Scientist: The target is a NIPSNAP domain-containing protein from an unclassified Deinococcus, possibly just one domain of it: MIVVRNIFQLHFGKAKEALPLLKEMAALSPEGSARILADVTGSFYTMVLEITVADMADLETQYRAEVGNPAWSPLYARFTPLVLAGSREIFRIVD

The starting binder is a nanobody: DVQLVESGGGSVQAGGSLRLSCAASGRTSGIDLMAWFRQAPGKEREFVVAIVTISGIPSYADSVKGRFTISVDNAKDTVYLQMNSLKPEDTAVYYCAAVRGWFSGTTFRPYWGLGTQVTVSS

This is the structural model for those sequences.
């Protein structure tokens, strides 16, 4: 199992506008596979879309399915202008 | 960096047509979405249309559905916006945007062109 963190630094004051869009984008993922985190400490206006999948091949399959959904591109196109900077971190779950 | 150059803007009468082009150059690998936005004087920039570059699947704002058609030429890294049945309300500066990151996991912020003016007179 891997955990994928899509980390978004939002422009100042944009969290209220960004959160609904990010929730709609997360809803395009399989049920129970995604959650949204926000900063309590650290850099203000940080949001994380965290996704859990089996491996890197399954991640690619899920991303291709999401971009094939007609609902995805308008959400993504409206969300990204609110982002100042972003990155992705991927971790293996160790049991 | 990605550079975006818009062309095809101009003035037409209501009911007329224009075709916009947006040519992308530079480091274009990893761009997964191209979009058009527009901004009228005194208004916020608004979404017009997006296209997924790999699949060619477009999505239109409700205000332009049936009148505007986006297409992509991946060989030229260029998107086109055919605008038919133009209305005075379509008057705006039209901006091309390119987004990298959903597959590549990098910046997640758009690159913008400088814009092209579209003016529709009654």
């Amino acid at each position: 199992m891997i955990v994928v963190r899509n980390i978004f630094q939002l422009h100042f004051g944009k969290a209220k506008e960004a959160l609904p869009l990010l929730k709609e984008m997360a809803a395009l993922s399989p049920e129970g596979s995604a959650r949204i985190l926000a900063d309590v400490t650290g850099s203000f206006y940080t949001m994380v879309l965290e996704i859990t999948v089996a491996d890197m091949a399954d991640l690619e399959t899920q991303y291709r399915a999401e971009v094939g959904n007609p609902a995805w591109s308008p959400l993504y196109a409206r969300f990204t202008p609110l982002v100042l900077a972003g990155s992705r971190e991927i971790f293996r779950i160790v049991d | 960096d990605v550079q975006l150059v818009e062309s095809g803007g101009g003035s037409v009468q209501a009911g007329g047509s224009l075709r916009l082009s947006c040519a992308a150059s530079g480091r274009t690998s990893g761009i997964d979405l191209m979009a058009w936005f527009r901004q009228a004087p005194g208004k916020e920039r608004e979404f017009v249309v997006a296209i997924v570059t790999i699949s060619g699947i477009p999505s239109y704002a409700d205000s332009v559905k049936g009148r505007f058609t986006i297409s992509v030429d991946n060989a030229k890294d260029t998107v086109y916006l055919q605008m038919n049945s133009l209305k005075p309300e379509d008057t705006a500066v039209y901006y091309c945007a390119a987004v990298r990151g959903w597959f590549s996991g990098t910046t997640f912020r758009p690159y913008w062109g400088l814009g092209t003016q579209v003016t529709v007179s009654s």

Where do they meet?

Colleague: Numbering each chain sequentially, the binder's L33, F47, A50 and S59 face a target helix bearing S73, P74, Y76 and A77. In CDR3, W102 and F103 lie against the target's Y63, while F108 reaches the target's strands at F8 and G86. All structures and binding outcomes here are computational estimates, and none has been measured.

Scientist: The first step mutates the nanobody with A35L and S104Y. Would that be expected to raise or lower binding?

Colleague: Lower it sharply, most likely. A35 in CDR1 only grazes the target's A77, as S104 in CDR3 does its R88. Both replacements are bulkier, and the variant has no reliable modelled placement. Crowding is plausible, but either mutation could be responsible.

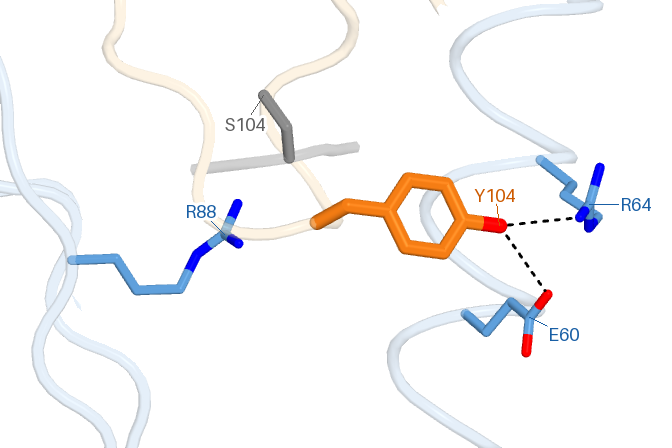
S104Y near the target's E60, R64 and R88, with the old side chain gray, the new one orange and target residues blue. These views use one predicted model apiece and draw its polar contacts as dashes; the description keeps to bonds found in a majority of the models.

Scientist: Do L33F and I57S leave affinity intact?

Colleague: No, predicted affinity drops steeply. L33 nestles against the target's W72, S73, Y76 and A77, and I57 in CDR2 covers its G68. No convincing complex emerges. The ring may fit poorly, or serine may leave too little hydrophobic cover.

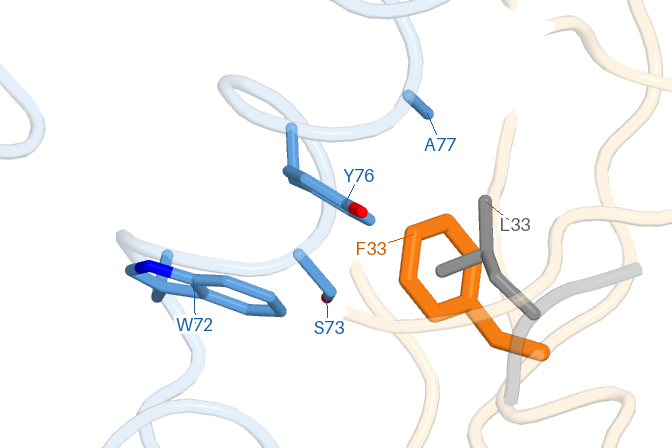
L33F beside the target's W72, S73, Y76 and A77.

Scientist: Is binding enhanced by D32S with L33I?

Colleague: No, it is predicted to be greatly diminished. D32 in CDR1 just brushes the target's Y76, and serine removes its charge. Isoleucine branches closer to the backbone than leucine, which might spoil the fit against the target helix. With the binding mode unresolved, that remains a guess.

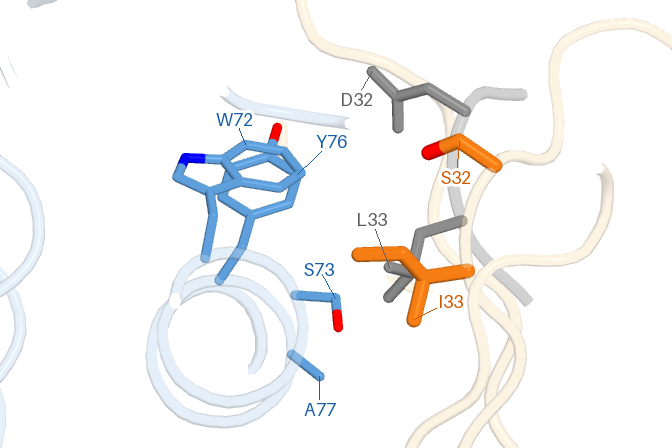
L33I and D32S, with the target's W72, S73, Y76 and A77.

Scientist: Could L33R and A50W cost the binder some of its grip?

Colleague: Yes, the modelled grip loosens badly, and no trustworthy arrangement is found. Arginine brings charge to leucine's uncharged patch, while tryptophan needs far more room than A50, in CDR2, occupies against the target's S73. Either could disrupt the fit.

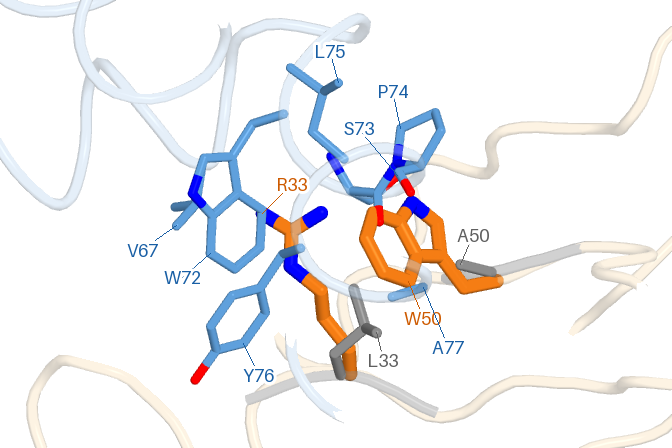
L33R and A50W laid onto the earlier design's pose, near the target's W72, S73, Y76 and A77.

Scientist: Is A50V with S55N a gain or a loss?

Colleague: Seemingly a large gain, by prediction. Where alanine meets only the target's S73, valine also reaches P74 and A77, perhaps filling a small gap. In CDR2, S55 has no steady partner, and N55 skims the target's V67 and G68. The binder's D32 gains a hydrogen bond to the target's Y63, though L33 and F37 lose some helix contact. This step cannot divide the credit, and both mutations go forward in the new incumbent, our best design so far.

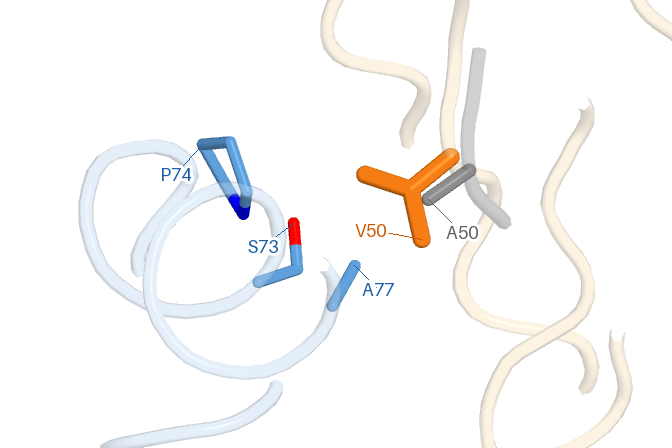
A50V beside the target's S73, P74 and A77.

Scientist: Relative to that incumbent, should S59V and R109V raise or lower binding?

Colleague: Lower it a great deal, most likely. S59 in CDR2 hydrogen-bonds to the backbone of the target's P70 and touches P74. R109 in CDR3 lies along the target's L84 and bonds to its backbone. Valine's side chain can make neither bond, which may be why the variant finds no dependable position.

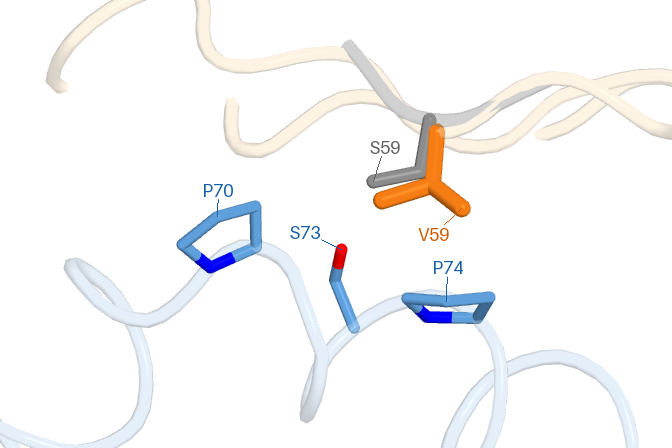
S59V laid onto the earlier design's pose, with the target's P70, S73 and P74.

Scientist: Does affinity survive V50K and N55I?

Colleague: No, computed affinity falls heavily, and the docking becomes uncertain. Lysine puts a long, charged chain where valine fits against the target's S73, P74 and A77. That looks more disruptive than replacing the lightly engaged N55, but the two are not separated.

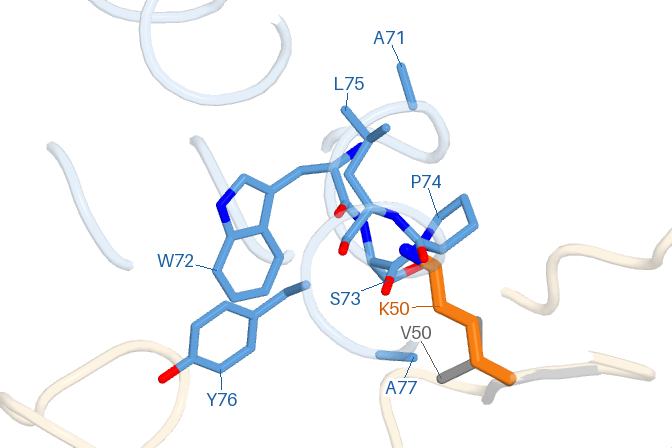
V50K laid onto the earlier design's pose, among the target's S73, P74, Y76 and A77.

Scientist: Does W102E enhance binding?

Colleague: No, predicted binding is essentially unaltered, so the incumbent stays. Tryptophan contacts the target's N6, Y63 and R88, with a backbone hydrogen bond to R88. Glutamate loses N6, adds a backbone bond to Y63 and forms a salt bridge with R88, but sits near the target's like-charged E66. These effects may cancel.

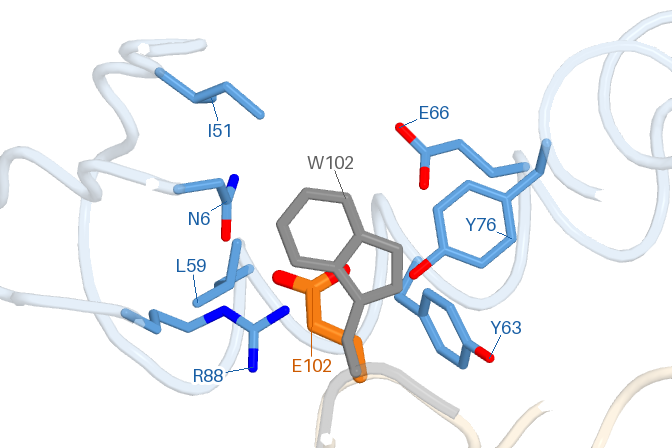
W102E with the target's N6, Y63, E66 and R88.

Scientist: Could F103W weaken the grip?

Colleague: No, the modelled grip stays about as before, and the mutation is not kept. Phenylalanine rests against the target's L59, E60 and Y63. Tryptophan retains L59 and E60 and trades Y63 for M56, so there seems to be room for a larger aromatic ring but no reward.

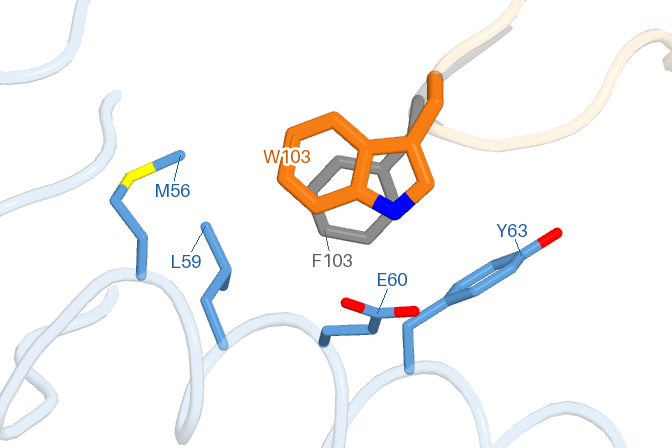
F103W beside the target's M56, L59, E60 and Y63.

Scientist: Would you call W102L a gain or a loss?

Colleague: A clear predicted gain. Leucine gives up tryptophan's packing with the target's N6 and R88, but settles against Y63 and Y76, with backbone hydrogen bonds to Y63 and R88. The binder's L33 also regains the target's S73 and A77, and V99 picks up T80, although F103 and F108 lose a little contact. A compact hydrophobic side chain may let the loop seat better. W102L joins the incumbent.

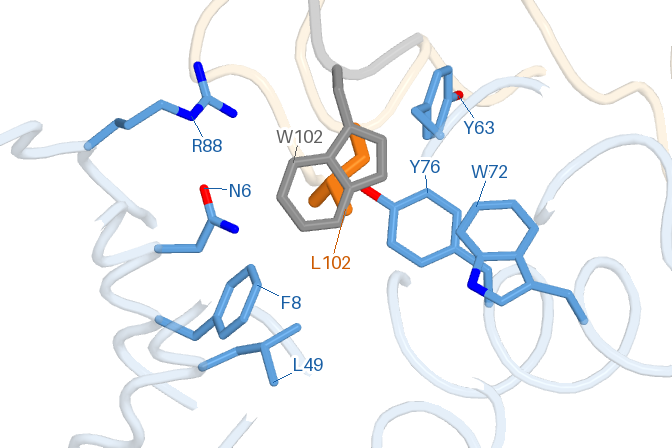
W102L among the target's N6, Y63, Y76 and R88.

Scientist: Which way should V50L and T106H move binding?

Colleague: Far down, most likely, with no credible complex predicted. Leucine extends farther than valine and may crowd the target's S73, P74 and A77. Histidine, though, also adds bulk where T106 in CDR3 meets the target's S87.

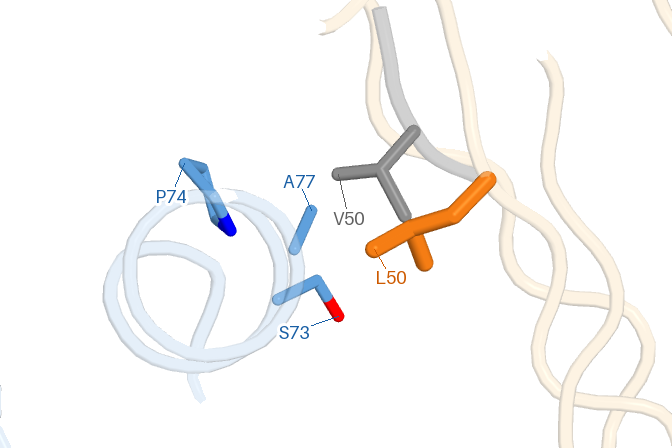
V50L facing the target's S73, P74 and A77.

Scientist: Is affinity intact after F108I?

Colleague: No, predicted affinity plainly drops. Phenylalanine spans the target's F8, V83 and G86. Isoleucine keeps F8 and touches T80 but leaves the other two, and the binder's L33 and I57 lose contacts too, despite some gains along CDR3. A flat ring probably covers the surface around that glycine better.

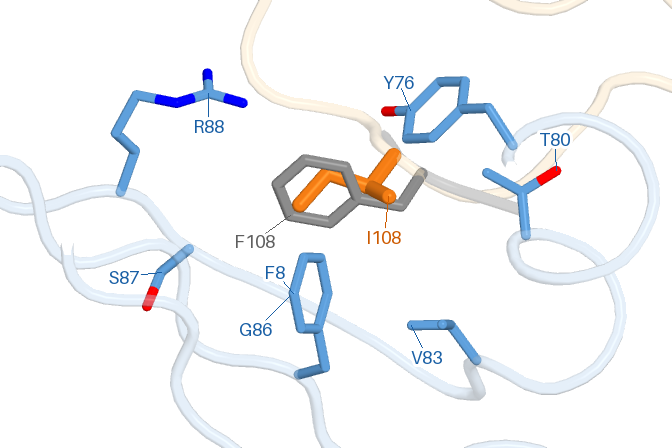
F108I with the target's F8, T80, V83 and G86.

Scientist: Is binding enhanced by V50L paired with V99S?

Colleague: No, it is expected to be much diminished, and the nanobody cannot be placed with confidence. Serine removes hydrophobic bulk where V99 in CDR3 meets the target's Y76 and T80. Leucine at 50 is again suspect, though it comes with another mutation each time.

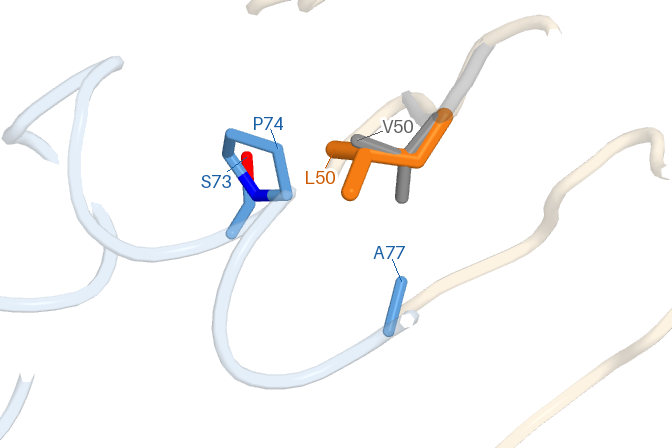
V50L laid onto the earlier design's pose, near the target's S73, P74 and A77.

Scientist: Could S59W and L102M cost some grip?

Colleague: Yes, the computed grip loosens greatly. W59 lies against the target's P74 and R78 but loses serine's bond to P70, while the binder's F47 loses those same P74 and R78 contacts, as if displaced. Methionine gives up leucine's contact with the target's Y76 and the backbone bond to Y63. New backbone bonds from the binder's T106 and F108 apparently cannot compensate.

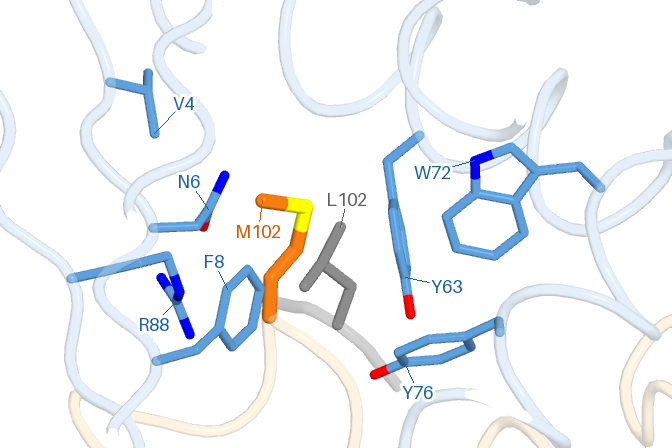
L102M near the target's Y63, Y76 and R88.

Scientist: Is the reversion V50A a gain or a loss?

Colleague: Seemingly a large loss in predicted binding. Alanine only grazes the target's S73 and A77 and no longer reaches P74. With N55 still present, this isolates valine's value, which probably lies in filling the space against that helix.

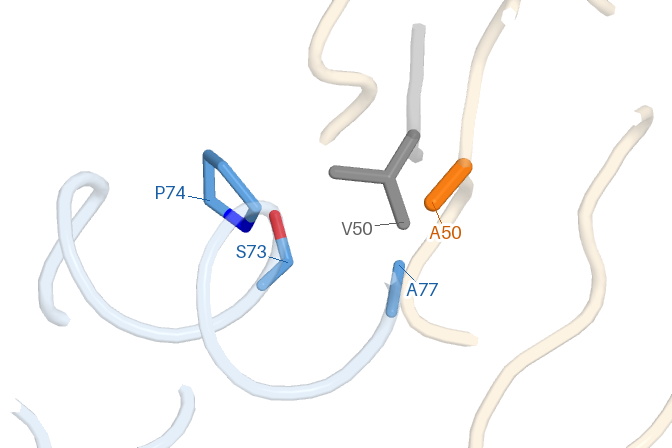
V50A beside the target's S73, P74 and A77.

Scientist: Would F103L be expected to raise or lower binding?

Colleague: Lower it substantially, most likely. In the incumbent, phenylalanine contacts the target's L59, Y63 and R88. Leucine keeps Y63 but turns toward V67 and W72, and the binder's D32 loses its bond to Y63. Since tryptophan is tolerated earlier, this position seems to need an aromatic ring, beyond simple hydrophobicity.

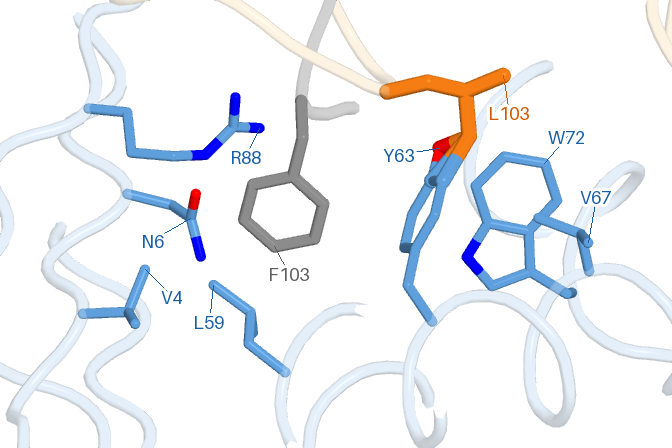
F103L with the target's L59, Y63, V67, W72 and R88.

Scientist: Do L33T and R109K preserve affinity?

Colleague: No, modelled affinity drops sharply and the binder shifts position. Threonine hydrogen-bonds to the target's Y76 but loses leucine's contacts with S73 and A77. Lysine touches the target's A85 and lacks arginine's hold on L84. Keeping the charge may not be enough, although either mutation could drive the shift.

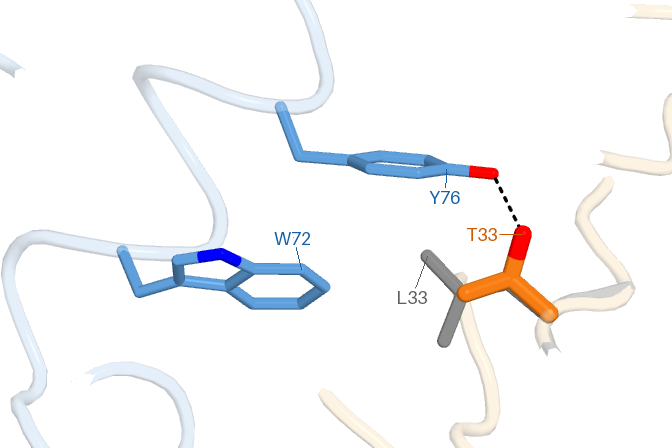
L33T near the target's W72 and Y76, with the old binder laid onto the new pose.

Scientist: Do V50S and F103W together enhance binding?

Colleague: No, predicted binding is greatly diminished. Serine hydrogen-bonds to the target's S73 but abandons P74 and A77. Tryptophan keeps phenylalanine's partners and adds the target's V4, while the binder's L102 loses its Y76 contact and its bond to Y63. F103W alone is neutral in an earlier incumbent, so serine is the likelier cause.

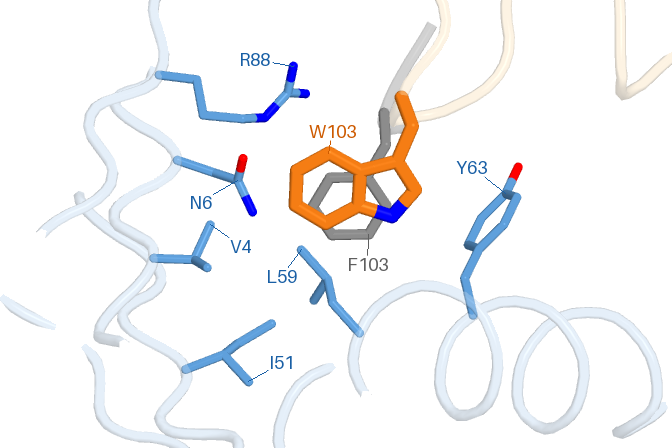
F103W among the target's V4, L59, Y63 and R88.

Scientist: Which design comes out best overall?

Colleague: The one carrying A50V, S55N and W102L: DVQLVESGGGSVQAGGSLRLSCAASGRTSGIDLMAWFRQAPGKEREFVVVIVTINGIPSYADSVKGRFTISVDNAKDTVYLQMNSLKPEDTAVYYCAAVRGLFSGTTFRPYWGLGTQVTVSS

Its interface is confidently modelled, and it is predicted to bind far better than the start.

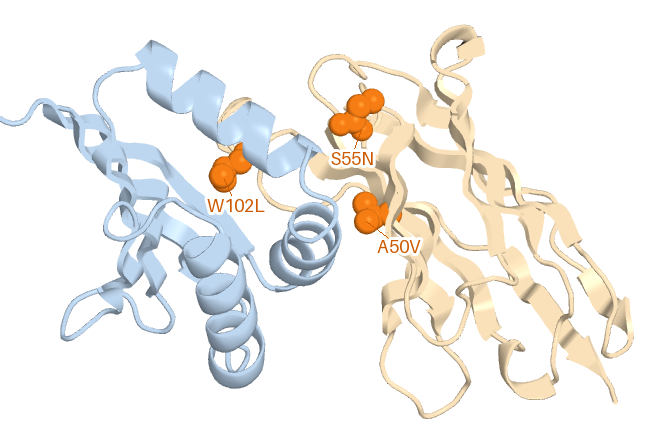
The whole final complex, with the target pale blue, the binder pale orange and the side chains that differ from the start as orange spheres.

Scientist: So what does this target want from a binder?

Colleague: The predictions favor closely fitted hydrophobic side chains. Against the target's S73, P74 and A77, they favor valine at binder position 50: alanine seems too small, and variants with larger or polar residues there all fare badly, albeit alongside other mutations. In CDR3, they favor leucine at 102 against the target's Y63 and Y76, an aromatic ring at 103 by its L59 and R88, and phenylalanine at 108 over its F8, V83 and G86.

On evidence from paired mutations only, they also favor keeping the binder's L33 and V99 against the helix, and S59 and R109 for their bonds to the target backbone. N55's own contribution is unknown. Avoid swapping the rings at 103 and 108 for aliphatic side chains, crowding the helix, or assuming that a new hydrogen bond will pay for lost packing.